Side-chain substitutions in a minibinder against a STAND NTPase domain protein

The target is the Novel STAND NTPase 3 domain-containing protein from Infirmifilum uzonense.

Target sequence: MAVKLIEQLLAPPQKLLFREDKLRETLELLRGGESLVIRGPVGVGKTTLALMAAKGFKQTYINCFQCRTYDCIRRRIAPGLIILDDYTLAKRTAQLVRLVKELPWKLVVIHPQLQAEELKDLPIVELKPYTLQELEEILRERVIRLNLPLSDYDIRLAAEEGVRRGGNARIALLKLAELAGLTASWQA

Starting binder: MLEELEELIEEFKELYKKGKLSKEAIEIFEQIQELQDDIQEEIEEYRENGDDEDELLEEYAEVFRKLNIEAYFIFTAFEADIIEAKK

All structures and effects here are computed predictions, and none has been confirmed by experiment.

Step 1. The change is p.Glu14Phe + p.Asp37Gln + p.Phe73Tyr + p.Ala80Leu, and the predicted hold on the target is far looser. Binder Asp37, in helix 2, forms a salt bridge with target Arg68, which neutral glutamine cannot keep. Binder Phe73, in helix 3, rests against target Leu10 and Leu174, a greasy patch that may not welcome a hydroxyl. The variant cannot be placed reliably, so these explanations are tentative.

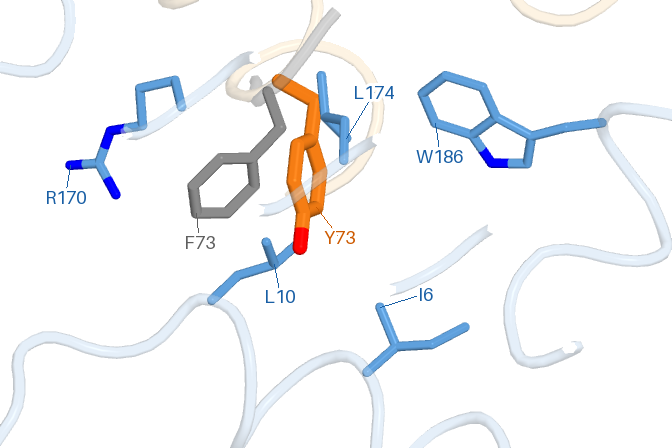
Position 73 with p.Phe73Tyr, laid onto the earlier pose near target Leu10, Leu174 and Trp186, with the old side chain gray, the new one orange and target residues blue. The close-ups each come from a single predicted structure, whose polar contacts are dashed; the description keeps to bonds found in a majority of the models.

Step 2. The starting binder is changed by p.Asp37Asn + p.Glu48Gln + p.Phe73Met. What follows for predicted binding is impairment. The amides remove the charges that pair with target Arg68 and Arg75, and methionine replaces the ring beside the target's leucines. Lost charge pairing is a plausible cause, but again no dependable pose emerges.

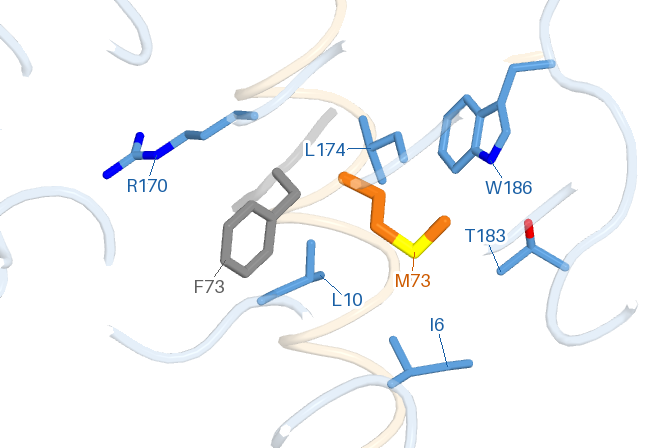
The p.Phe73Met substitution near target Leu10, Leu174 and Trp186.

Step 3. For this binder, p.Ile69Phe + p.Phe75Tyr + p.Ala77Phe is predicted to help binding. All lie in helix 3. Binder Phe69 extends beyond target Glu7 to Ile6 and Leu10, while Tyr75 keeps target Phe65 and adds Leu89. Where binder Ala77 only grazed the surface, Phe77 nestles against target Ile171 and Trp186 and makes a backbone hydrogen bond with Arg165. Fuller coverage of hydrophobic surface probably explains the gain. This variant becomes the working design.

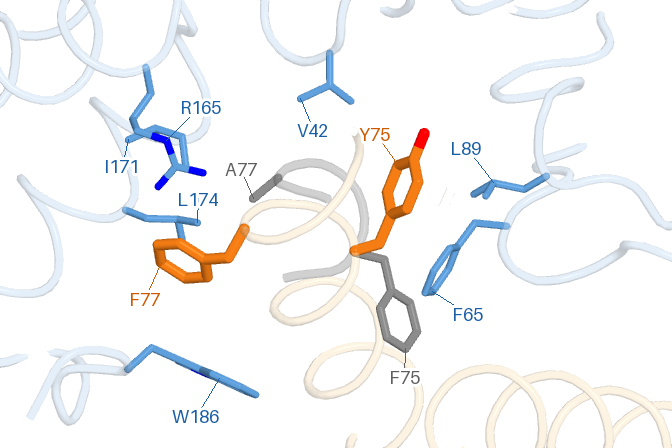
The p.Ala77Phe and p.Phe75Tyr substitutions among target Phe65, Leu89, Arg165, Ile171 and Trp186.

Step 4. When introduced into the working design, p.Gln33His + p.Ile83Arg severely impairs predicted binding. Binder Gln33 lies against target Arg68, and binder Ile83 against target His111 and Gln113. A long, charged arginine may fit poorly where compact isoleucine sat, although the variant's placement is too uncertain to tell.

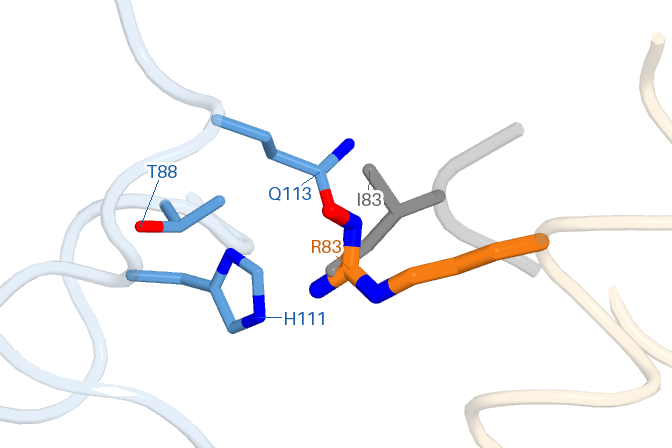
The p.Ile83Arg substitution beside target Thr88, His111 and Gln113.

Step 5. With p.Asp37Glu + p.Glu41Asp + p.Glu45Thr + p.Phe78Ile, the modelled hold is much looser. The first two substitutions keep the charge but alter the reach of acids paired with target Arg68 and Arg75. Binder Glu45 is peripheral, while position 78 gives up a ring that touches target Trp186. Salt-bridge geometry or aromatic packing may suffer, but no reliable pose distinguishes them.

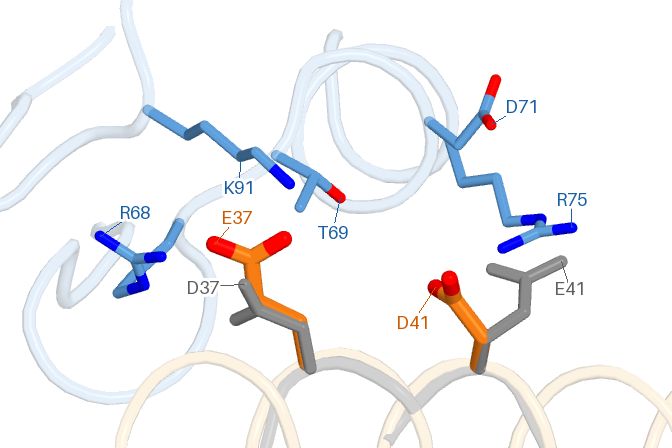
The p.Asp37Glu and p.Glu41Asp substitutions, laid onto the earlier pose near target Arg68, Asp71 and Arg75.

Step 6. The binder is changed by p.Lys13Met + p.Phe77Asp + p.Lys87Tyr, and a large predicted impairment follows. The pose shifts. Binder Asp77 gains a salt bridge with target Arg165 and a hydrogen bond with Asn168, but binder positions 13, 74 and 77 all lose target Trp186. Binder Tyr87 adds little. The new polar bonds apparently cannot repay the lost packing.

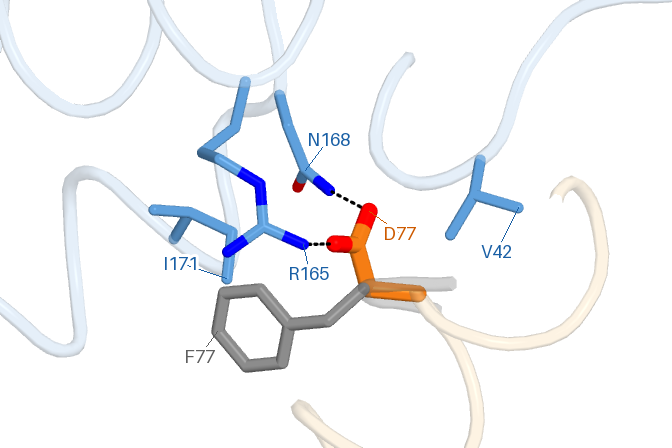
The p.Phe77Asp substitution near target Arg165, Asn168 and Ile171, with the old binder laid onto the new pose.

Step 7. The combination p.Gln36Met + p.Asn68Ala + p.Tyr72Gln + p.Phe73Ile is expected to help binding. Binder Gln36 only brushed target Phe65, whereas flexible, nonpolar Met36 lies against both Phe65 and Gln66. Binder Ala68 also settles against target Gln66. Binder Gln72 keeps target Phe65 but loses the hydrogen bond to Arg170, and Ile73 keeps target Leu174 and Trp186 while releasing Ile6. A closer fit around the target's Phe65 loop may outweigh these losses. All four substitutions are carried forward.

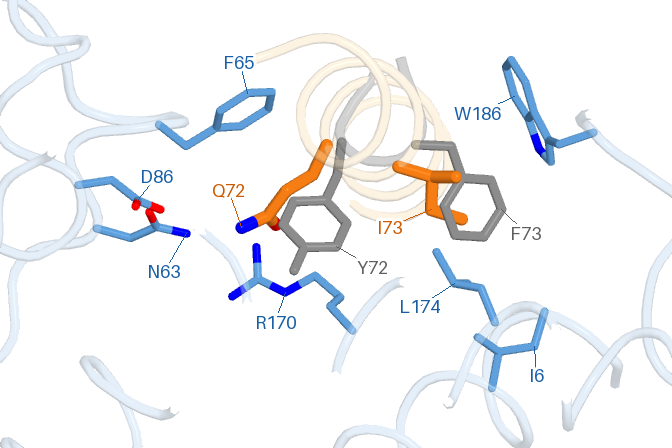
The p.Tyr72Gln and p.Phe73Ile substitutions with target Phe65, Asp86, Arg170, Leu174 and Trp186.

Step 8. Introducing p.Tyr16Arg + p.Gln33Glu + p.Glu79Met has essentially no effect on predicted binding. Yet the pose is different: binder positions 16 and 33 leave target Trp186 and Arg68, and position 79 trades target Val42 and His111 for Ala184. The contacts do not explain the tie, and the working design stays.

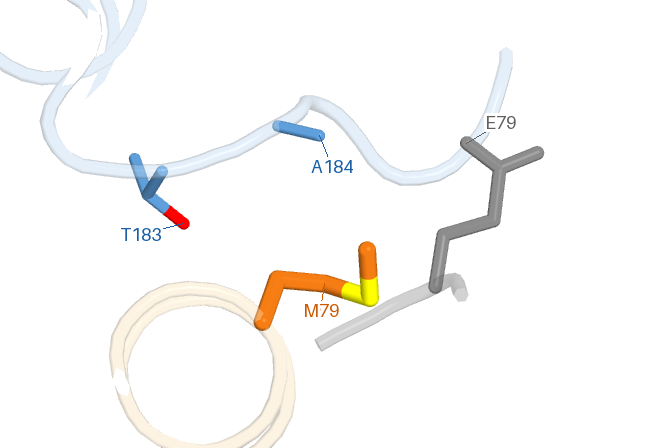
The p.Glu79Met substitution near target Thr183 and Ala184, with the old binder laid onto the new pose.

Step 9. The change is p.Gln33Met + p.Glu41Lys + p.Gln72Ile + p.Ile73Val, and the computed hold is far looser. Binder Met33 adds contact with target Phe65, and positions 72 and 73 keep their partners. However, reversing the charge at binder position 41 removes its salt bridge with target Arg75, and binder Asp37 slips off target Thr69. Lysine facing an arginine-rich surface is the likeliest culprit, though it is not tested alone.

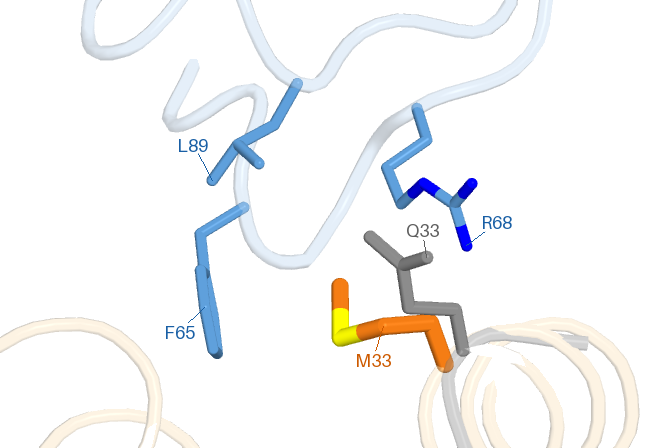
The p.Gln33Met substitution beside target Phe65, Arg68 and Leu89.

Step 10. The binder is changed by p.Glu44Leu + p.Gln72Asn, with no net effect on predicted binding. Binder Leu44 exchanges a salt bridge with target Arg76 for packing against Cys72 and Arg75. Binder Asn72 keeps target Phe65 and adds a hydrogen bond to Arg170. Gains and losses seem to cancel, and neither substitution is kept.

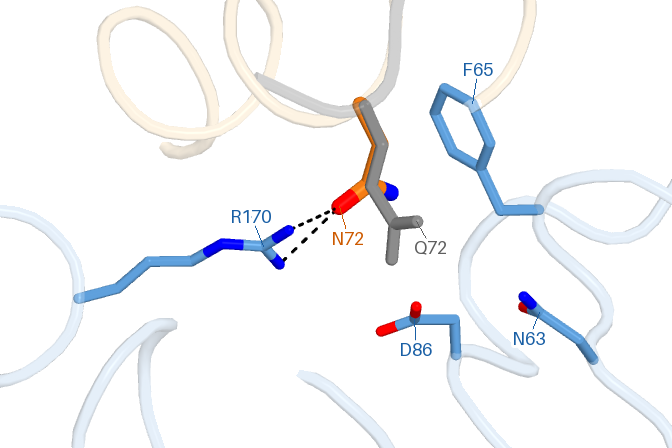
The p.Gln72Asn substitution among target Asn63, Phe65, Asp86 and Arg170.

Step 11. For this binder, p.Tyr16Ala + p.Glu34Gln + p.Glu41Gln + p.Glu79Phe greatly hinders predicted binding. The binder adopts another pose, with position 16 off target Trp186 and position 79 against target Ala184. Step 8 tolerates similar movements, so suspicion falls on the neutralized helix 2 acids, which lose their salt bridges with target Arg68, Lys91 and Arg75.

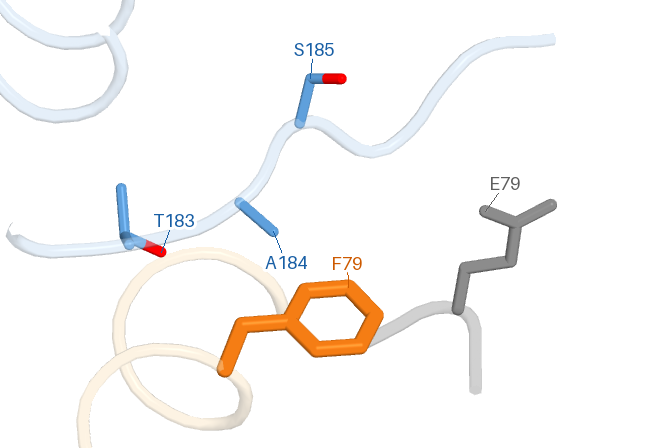
The p.Glu79Phe substitution near target Thr183, Ala184 and Ser185, with the old binder laid onto the new pose.

Step 12. When introduced, p.Ala71Asp + p.Ile73Leu + p.Thr76Trp sharply impairs modelled binding. Binder Ala71 sits against target Phe65, but charged Asp71 hardly reaches it. Binder Leu73 only skims target Leu174 and Trp186, and bulky Trp76 swaps target Leu174 for Leu10. Charge beside an aromatic ring and extra bulk may together unseat helix 3.

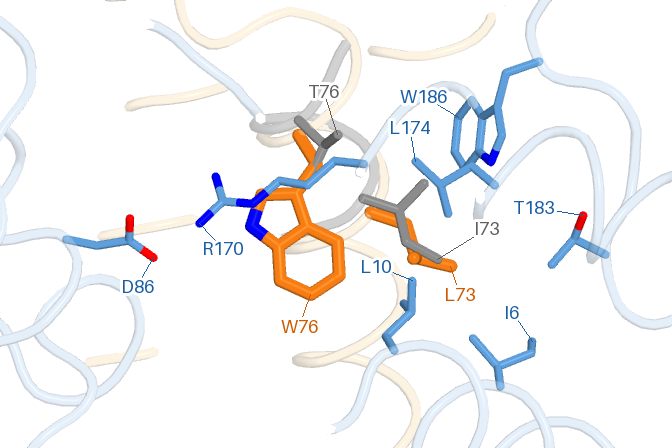
The p.Thr76Trp and p.Ile73Leu substitutions near target Leu10, Arg170, Leu174 and Trp186.

Step 13. With p.Met36Ile + p.Gln72Tyr + p.Phe77Ala, the predicted hold is looser. Binder Ile36 keeps methionine's partners, and Tyr72 adds a hydrogen bond to target Asp86. Binder Ala77, however, loses target Trp186 and retains only glancing contact with Ile171 and Leu174, while binder Phe69 releases target Val3 and Ile6. Together with steps 3 and 6, this suggests that position 77 benefits from a large hydrophobic side chain.

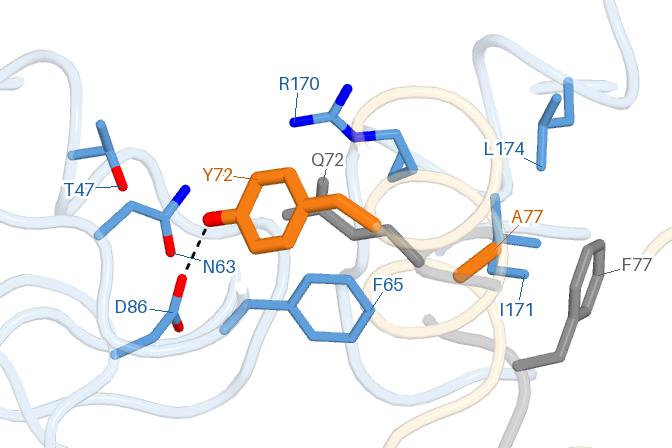
The p.Phe77Ala and p.Gln72Tyr substitutions with target Phe65, Asp86, Ile171 and Leu174.

Step 14. The binder is changed by p.Ala68Asn + p.Phe69Pro + p.Ile73Phe + p.Tyr75Phe, and the expected result is severe impairment. The pose shifts: binder positions 68 and 69 disengage, 73 moves to target Ile171, and 75 loses target Leu89. Three substitutions merely restore starting residues. Proline is the main suspect, since it removes the ring covering target Ile6 and Leu10 and lacks the backbone amide hydrogen that a helix relies on.

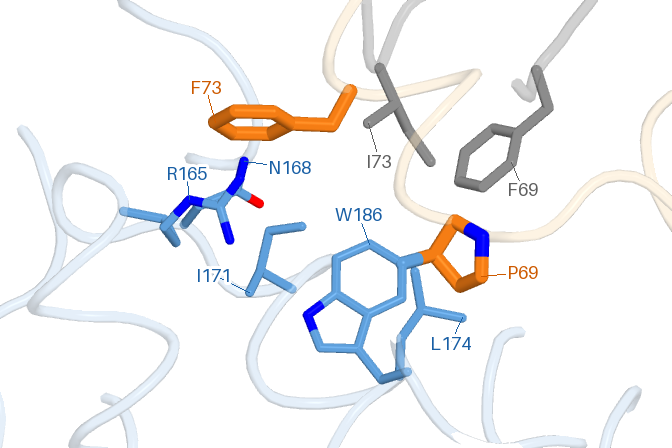
The p.Phe69Pro and p.Ile73Phe substitutions near target Ile171, Leu174 and Trp186, with the old binder laid onto the new pose.

Step 15. The pair p.Glu44Asp + p.Glu79Ala is predicted to help binding. Binder Glu44 pairs with target Arg76, whereas the shorter Asp44 bridges both Arg75 and Arg76, and binder Gln40 gains a hydrogen bond to target Gln66. Binder Ala79 stays against target Val42 but gives up His111 and a hydrogen bond to the Val42 backbone. Better charge pairing, removal of an acid beside a nonpolar residue, or both could be responsible. The pair enters the working design.

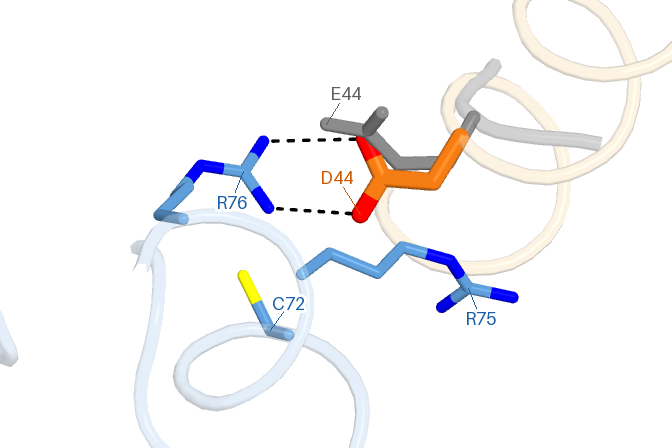
The p.Glu44Asp substitution beside target Cys72, Arg75 and Arg76.

Step 16. Introducing p.Gln33Tyr + p.Glu34Gln + p.Phe69Lys + p.Phe77Tyr greatly impairs predicted binding. Binder Tyr33 gains target Phe65, but Gln34 loses the salt bridges with target Arg68 and Lys91, and Lys69 abandons target Ile6, Glu7 and Leu10. Binder Tyr77 keeps its hydrophobic partners without the backbone hydrogen bond to target Arg165. The losses at 34 and 69 echo steps 11 and 14 and probably dominate.

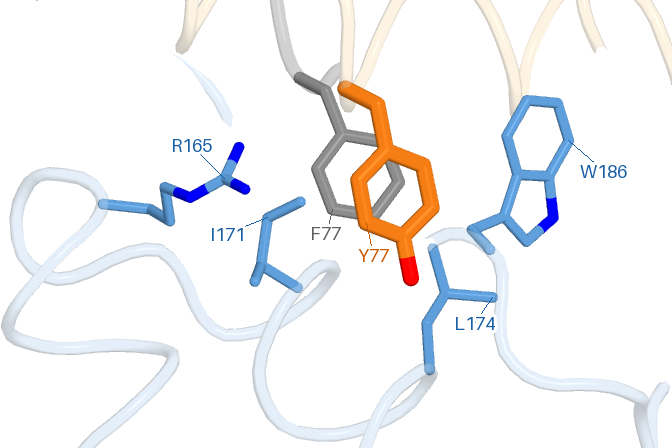
The p.Phe77Tyr substitution among target Arg165, Ile171, Leu174 and Trp186.

Step 17. The change is p.Ser22Gly + p.Glu48Asp, and the modelled hold is neither tighter nor looser. Binder position 22 lies in a loop without lasting target contact. Binder Asp48 loses some packing but keeps the salt bridge with target Arg75, suggesting that either acid serves here. The working design is unchanged.

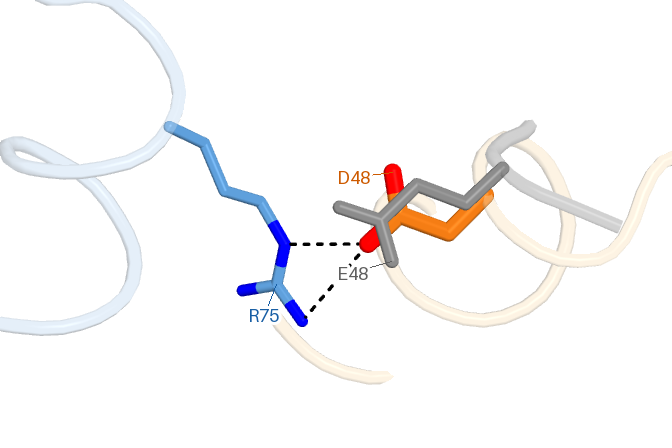
The p.Glu48Asp substitution beside target Arg75.

The best design overall is that of step 15, which combines the substitutions of steps 3, 7 and 15. Its interface is confidently modelled, and it is predicted to bind far better than the starting binder.

Final sequence: MLEELEELIEEFKELYKKGKLSKEAIEIFEQIQELMDDIQEEIDEYRENGDDEDELLEEYAEVFRKLAFEAQIIYTFFAADIIEAKK

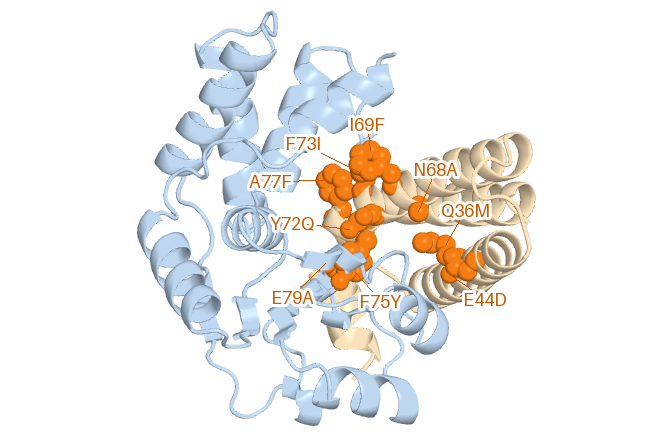
The final complex, with the target pale blue, the binder pale orange and side chains that differ from the start as orange spheres.

The predictions favor an acidic face on binder helix 2, with Glu34 and Asp37 meeting target Arg68, and Glu41, Asp44 and an acid at 48 meeting the target's Arg75 and Arg76 patch. Around target Phe65 and Gln66, they favor binder Met36, small residues at 68 and 71, glutamine or asparagine at 72, and Tyr75.

Along helix 3 they favor hydrophobic packing: binder Phe69 on target Ile6 and Leu10, Ile73 and Phe77 on target Leu174 and Trp186, Ala79 beside target Val42, and Ile83 against target His111 and Gln113. They disfavor neutralizing or reversing the acids at binder positions 34, 37 and 41, placing charge at 69, 71, 77 or 83, shrinking 77, adding bulk at 76 and putting proline in helix 3. Because substitutions are always tested together, each single-position preference remains an inference.